# Changes to a nanobody against a Bradyrhizobium DUF6894 protein

Our target was a DUF6894 domain-containing protein from Bradyrhizobium.

Target sequence: MTRYYFDLVDDDGLFLDEEGLELADFRAAQVEAAKSLADMARDATYESGSSSKRHMAIAVRDDAGPVMHVGFEFGDGGRQQ

Starting nanobody, numbered sequentially along the chain: QVQLVESGGGSVQAGGSLRLSCAASGSSISNYGMAWFRQAPGKGREGVAVIGDDAYYADAVKGRFTISQDNAKNTLYLQMNSLKPEDTAMYYCAAPRYKNMGLLGLRTNLVDYWGQGTQVTVSS

Co-folded model of the target and the binder:
């Protein structure tokens, strides 16, 4: 078991994870971060009327420092909608 | 904006059950992920359960607590079974900033709206 910290970055800023989660290993942390990001991105596309670029990312750390970064950046590209 | 008001707290013997309610107003809870947090005396606030499309639980309460919601009544619930003295805490209803974040929704710094809390006391 290792404690992983999942810092969130979105359009409103940086939200440091000071609590962390105890997970079995790095792969569990990778799955949790990726699954969470996928859900957040899906929900963001559901919000109608927004045409601005959306940025959201999770930076994963353990006690030794950064271990991964996963993120989405999407916008409408400025094309017809 | 959503306002959250908890109820259903009280005193119970170990092994007993309680159901907490959180009445929401100002907006539909279907627009939010909803969560329960708790704070034991002398400790920090910790996540208990969160529900969006799916429900997720802290390890300490898995199999004993069930989070649910009734969108028609705009109310969030926490069914607490097999209560232990370690479950004694102030319980807070919360709405995290993202509807679906899985276990990551159980972090205090990602909560946009808090209730006032309801006390649960479990005696041995």
């Amino acid at each position: 078991m290792t404690r992983y910290y999942f810092d969130l970055v979105d359009d409103d800023g940086l939200f440091l994870d000071e609590e962390g989660l105890e997970l079995a290993d790095f792969r569990a942390a990778q799955v949790e971060a990726a699954k969470s990001l996928a859900d957040m991105a899906r929900d963001a596309t559901y919000e109608s009327g927004s045409s601005s670029k959306r940025h959201m990312a999770i930076a994963v750390r353990d006690d030794a420092g950064p271990v991964m970064h996963v993120g989405f950046e999407f916008g409408d590209g400025g094309r017809q909608q | 904006q959503v306002q959250l008001v908890e109820s259903g707290g009280g005193s119970v013997q170990a092994g007993g059950s309680l159901r907490l309610s959180c009445a929401a107003s100002g907006s539909s809870i279907s627009n939010y992920g909803m969560a329960w947090f708790r704070q034991a005396p002398g400790k920090g606030r910790e996540g208990v359960a969160v529900i969006g499309d799916d429900a997720y639980y802290a390890d300490a309460v898995k199999g004993r607590f069930t989070i649910s919601q009734d969108n028609a009544k705009n109310t969030l619930y926490l069914q607490m079974n097999s209560l232990k003295p370690e479950d004694t805490a102030m319980y807070y209803c919360a709405a995290p900033r993202y509807k679906n974040m899985g276990l990551l929704g159980l972090r205090t710094n990602l909560v946009d709206y808090w209730g006032q809390g309801t006390q649960v006391t479990v005696s041995s």

All the structures and outcomes here were predicted by computation, and none was measured in an experiment.

## The aromatic side chain in CDR3

Let's begin with Y98V, in the binder's CDR3 loop, which was predicted to bind more weakly than the starting design, our first template. The tyrosine had rested against the target's L8, D10 and M40 and hydrogen-bonded to D10. With valine, no reliable binding pose emerged, so there were no new contacts to inspect. Presumably a short side chain with no hydroxyl could not serve this partly greasy, partly polar patch.

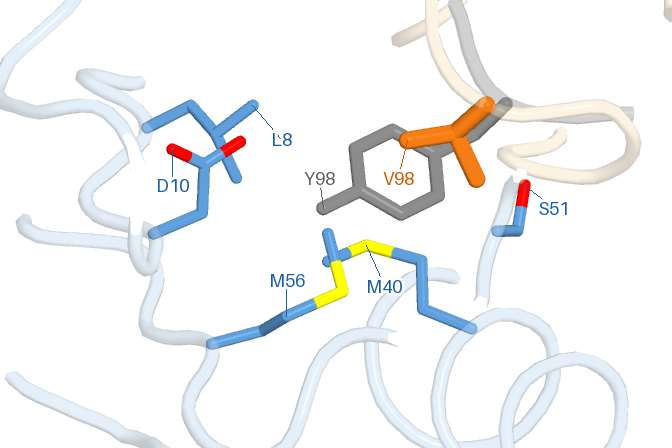
Y98V near target residues L8, D10 and M40, with the old side chain in gray, the new one in orange and the target's residues in blue. In every panel, a dashed line is a polar contact in that particular model; a bond that most other predictions lack is treated as absent in the text.

With Y98L, predicted affinity also fell, and the binder's placement was again uncertain. Leucine reaches further than valine but offers neither a ring for the target's L8 and M40 nor a hydrogen bond for its D10. Hydrophobicity alone was apparently not enough.

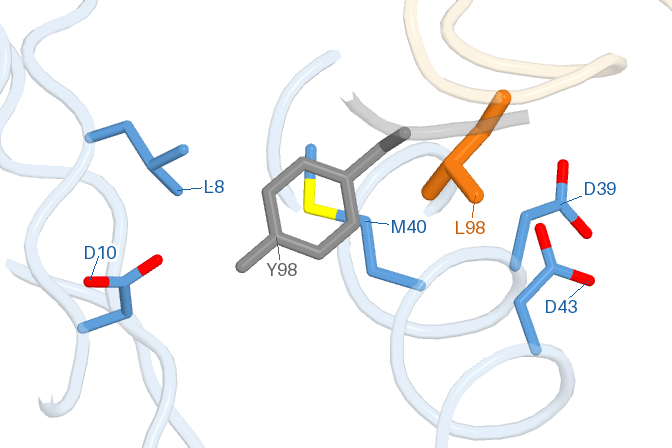
Y98L with target residues L8, D10, D39, M40 and D43.

## Opposite the target's E32 and E19

The change L103S was predicted to be deleterious. The binder's L103 had lain against the target's E32 and made a backbone hydrogen bond to it, whereas the serine variant found no dependable pose. Serine can make the same backbone bond, so the missing nonpolar bulk was the likelier cause.

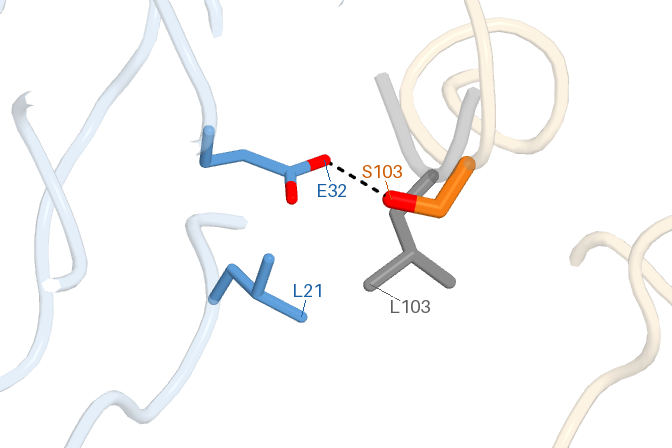
L103S beside target residues L21 and E32.

Further along the loop, T108N was predicted to be neutral. Threonine had hydrogen-bonded to the target's E19 through both backbone and side chain, and asparagine did the same. One small donor seemed to stand in for another, and the template kept its threonine.

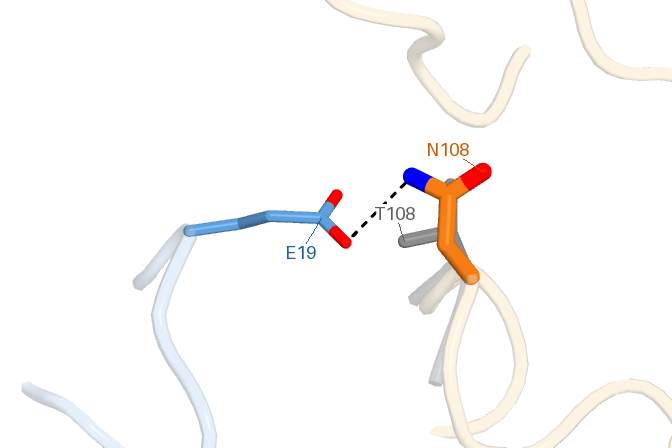
T108N beside target residue E19.

## The front of CDR3 and the target's helix

The paired changes R97L/N100T were expected to reduce affinity. The binder's R97 had formed salt bridges with the target's D10 and D12 and leaned on its F15. The binder's N100 had met D39 and D43 on the target's helix, hydrogen-bonding to D43. The variant could not be placed with confidence. Weaker pairing with these acidic residues may have been responsible, but we cannot assign the result to either change alone.

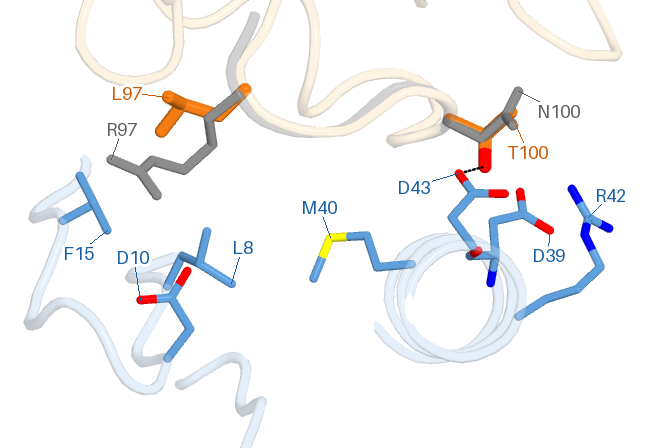
R97L/N100T with target residues including D10, F15, D39 and D43.

For M101N, predicted affinity decreased. Methionine had packed against the target's M40, with a backbone hydrogen bond to its S36, and asparagine hardly reached either. A short polar group was probably a poor partner for the greasy M40. Elsewhere, the binder's N109 moved its hydrogen bond from the backbone of the target's L16 to that of F6, and the binder's L110 left the target's F15.

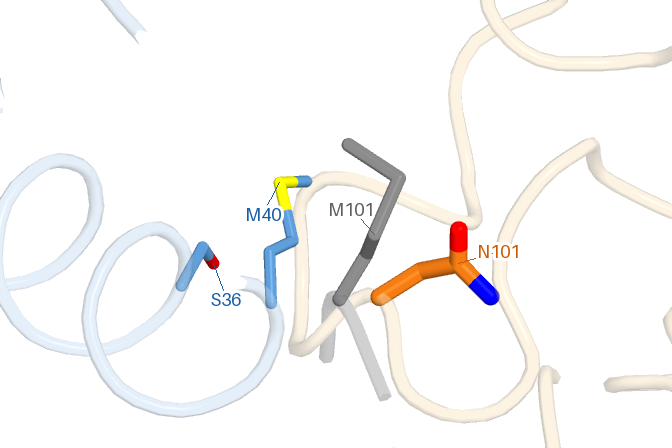
M101N facing target residues S36 and M40.

At the same position, M101G was predicted to bind more weakly too. Glycine left no side chain to meet the target's M40, and no convincing complex formed. Added flexibility may have contributed, but both variants suggested a need for nonpolar reach here.

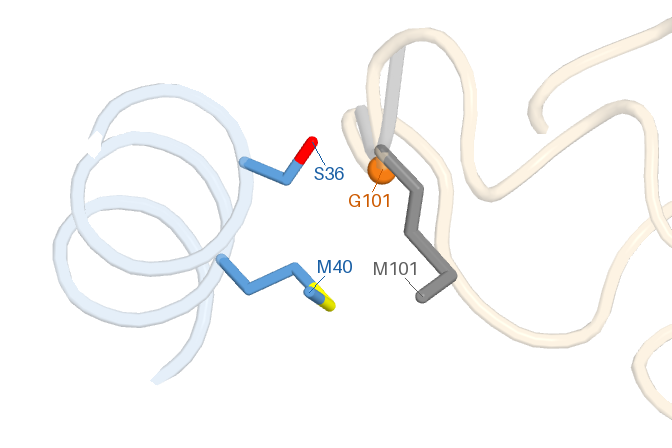
M101G facing target residues S36 and M40.

## Around the target's F6, L16 and E32

Next came L104Y, and predicted affinity fell. The binder's leucine had sat among the target's F6, E32 and S36. With tyrosine the pose was unresolved, perhaps because a long, rigid ring with a polar tip did not fit that space.

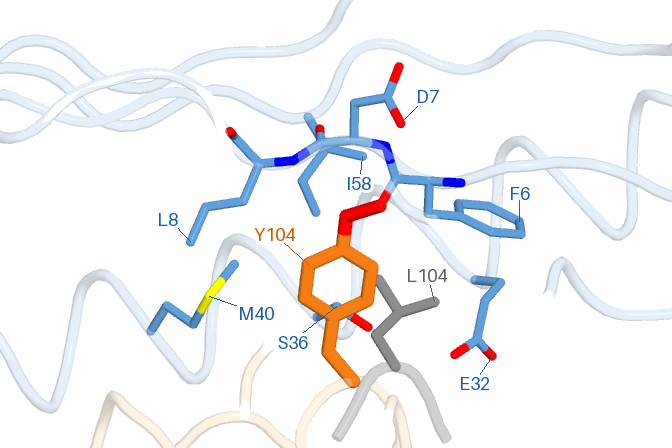
L104Y among target residues including F6, E32 and S36.

One residue back, L103D was expected to reduce affinity. Where leucine had rested on the target's E32, aspartate would bring a like charge, and the variant had no trustworthy pose. Repulsion was plausible, although the earlier serine result suggested that losing the hydrophobic side chain was damaging enough.

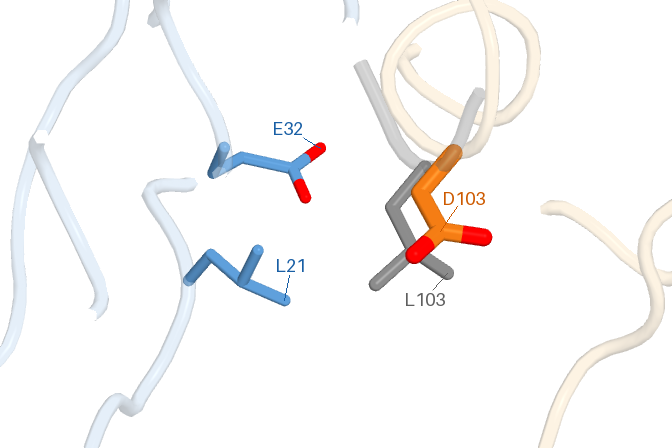
L103D beside target residues L21 and E32.

The change N109W was predicted to be deleterious. Asparagine had hydrogen-bonded to the backbone of the target's L16, while tryptophan left the binding arrangement uncertain. A small amide can approach a backbone closely, and the bulky indole probably could not.

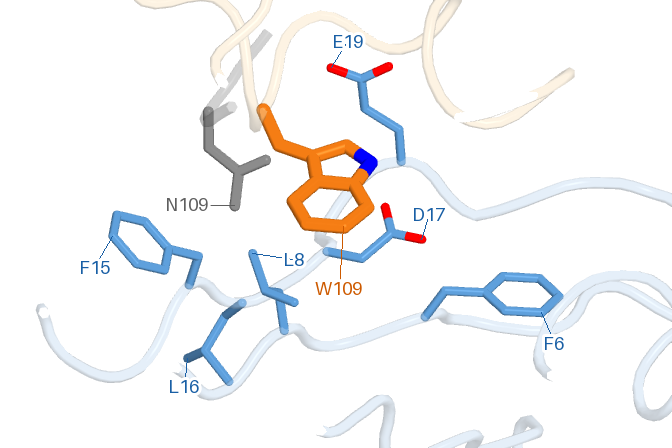
N109W near target residues including F15, L16 and D17.

With L104I, predicted affinity rose, and this variant became the template. Isoleucine kept leucine's contacts with the target's F6 and E32 but gave up S36. The binder's N109 settled against the target's L16 and D17. Meanwhile, the binder's N100 lost its packing and backbone bond with the target's D43, and the binder's R107 lost its salt bridge to the target's D17. An aliphatic side chain branched nearer the backbone may have seated the loop better, but these mixed shifts did not clearly explain the gain.

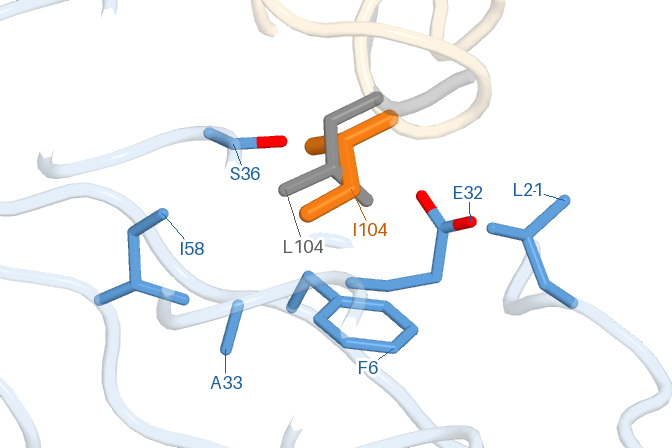
L104I among target residues including F6, L21, E32 and S36.

## The middle of CDR3, along the helix

On the template carrying I104, G102S was predicted to bind more weakly. Glycine had only grazed the target's S36, whereas serine hydrogen-bonded to both S36 and E32. However, the binder's M101 lost its backbone bond to S36, and the binder's L103 came away from E32. The new hydrogen bonds may have cost more in disturbed neighbours than they returned.

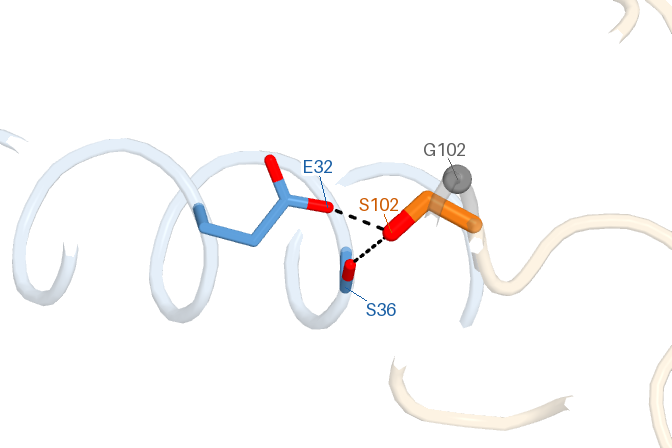
G102S with target residues E32 and S36.

Predicted affinity also decreased with N100L. Leucine still touched the target's D39 and added S36, but it could not keep asparagine's hydrogen bond to D43. Although the binder's K99 picked up contact with D43, the binder's M101 lost its hold on the target's S36 and M40. This acidic stretch of helix seemed better suited to an amide.

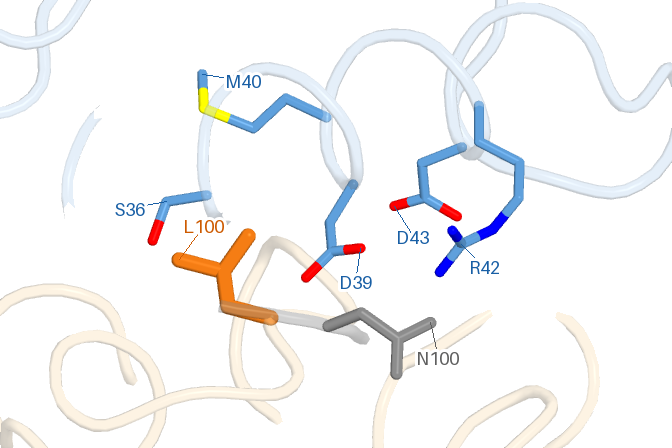
N100L with target residues including S36, D39, M40 and D43.

The change L103I was predicted to be beneficial, and it joined I104 in the template. Leucine had by then been touching the target's L21 and E32, and isoleucine kept only L21. Around it, the binder's Y98, M101 and I104 gained packing against the target's D10, L8 and S36, respectively, although the binder's R107 and T108 lost some contact. Unlike serine or aspartate, isoleucine preserved the nonpolar bulk, and its shape may have helped its neighbours fit.

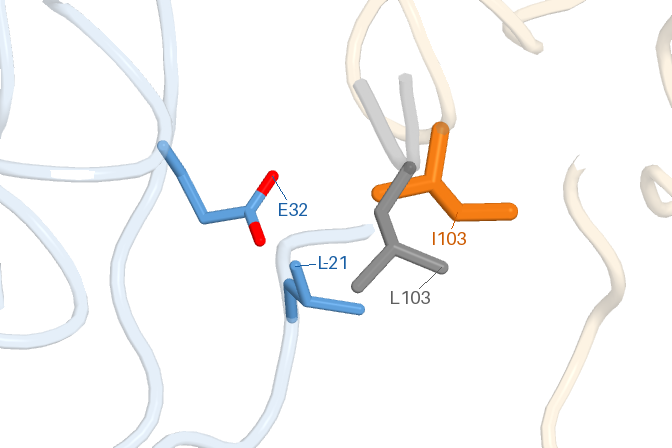
L103I beside target residues L21 and E32.

## The acidic patches at the target's E19, D43 and D17

Against the template with both isoleucines, T108S was expected to reduce affinity. Threonine was scarcely in contact with the target's E19 at this stage, and serine restored a hydrogen bond to it. Packing shifted both ways: the binder's I103 gained the target's E32, for example, while the binder's M101 and L110 lost the target's L8 and F15, respectively. Those hydrophobic losses may have outweighed the gains.

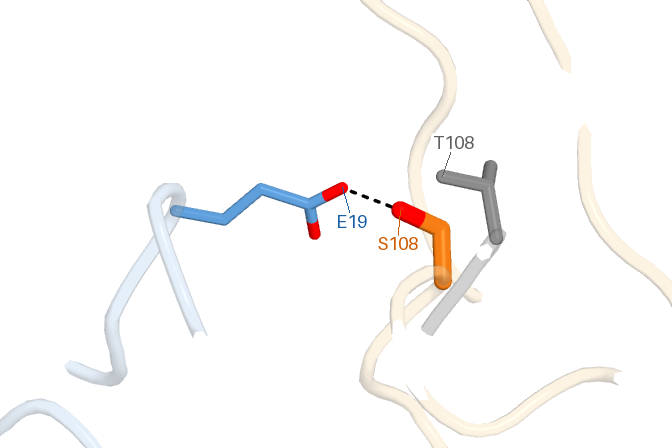
T108S beside target residue E19.

With K99R, predicted affinity fell sharply. Lysine and arginine carry the same charge, and each merely brushed the target's D43. The binder's D53, in CDR2, came close to the like-charged D43, while the binder's T108 regained a hydrogen bond to the target's E19. These contacts did not account for so large a fall.

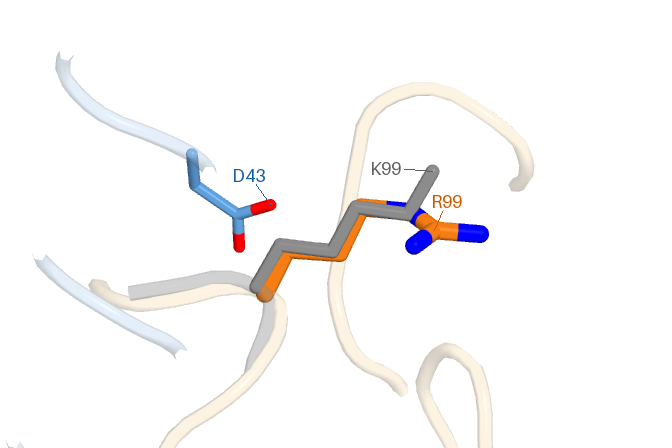
K99R near target residue D43.

The variant R107I/D112K was predicted to bind more tightly, and it became the template. The binder's R107 had formed salt bridges with the target's D17 and E19 and hydrogen-bonded to the backbone of its G20. Isoleucine instead nestled against the target's F6, D17 and L21. Binder position 112 made no lasting target contact as either aspartate or lysine. Elsewhere, the binder's R97 exchanged its salt bridges to the target's D10 and D12 for packing against L8.

Covering the target's F6 and L21 may have been worth more than salt bridges, which must compete with water. Reversing the charge at binder position 112 could also have suited this acidic target from a distance. Since the changes came together, neither could be given the credit.

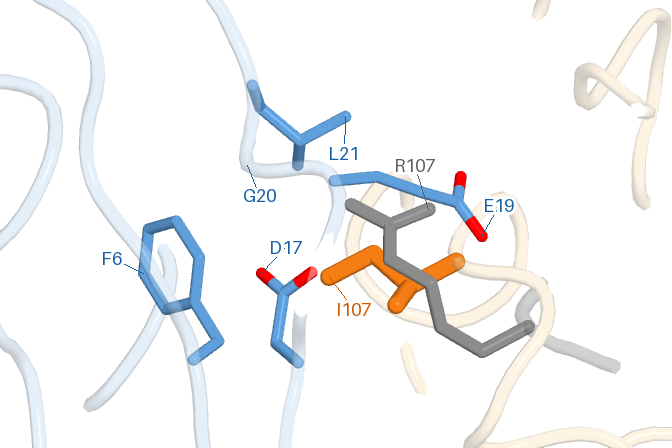
R107I with target residues F6, D17, E19, G20 and L21.

## The interface as a whole

The best design overall carried L103I/L104I/R107I/D112K. It was predicted to bind far more tightly than the starting nanobody, and its interface was modelled with confidence.

Final sequence: QVQLVESGGGSVQAGGSLRLSCAASGSSISNYGMAWFRQAPGKGREGVAVIGDDAYYADAVKGRFTISQDNAKNTLYLQMNSLKPEDTAMYYCAAPRYKNMGIIGLITNLVKYWGQGTQVTVSS

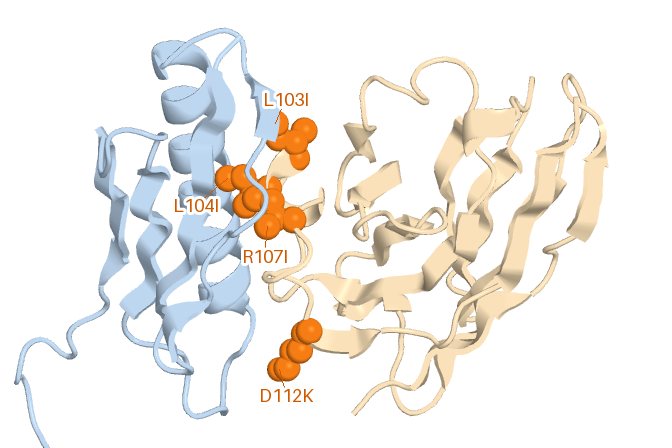
The whole final complex, with the target in pale blue, the binder in pale orange and the side chains that differ from the start as orange spheres.

So what did this target want from a binder? The predictions favored a CDR3 that laid nonpolar side chains across the target's F6, L8, F15, L21 and M40. On the binder, that meant tyrosine at 98, with both ring and hydroxyl, methionine's reach at 101, and isoleucine at 103 and 104. Isoleucine at 107 was favored in combination with lysine at 112, and the binder's R97 and L110 covered the target's L8 and F15.

Around that core, the predictions favored compact hydrogen-bonding groups on the binder: N100 for the target's D43, threonine or asparagine at 108 for its E19, and N109 for its L16 backbone. The binder's K99 and G102 were best left alone. In CDR2, D53 formed a salt bridge with the target's R42 and Y56 hydrogen-bonded to the target's K35, though neither binder position was varied.

The predictions argued against shrinking the binder's side chains at 98, 101 or 103, placing large rings at 104 or 109, and adding a hydrogen bond at the expense of the hydrophobic packing nearby.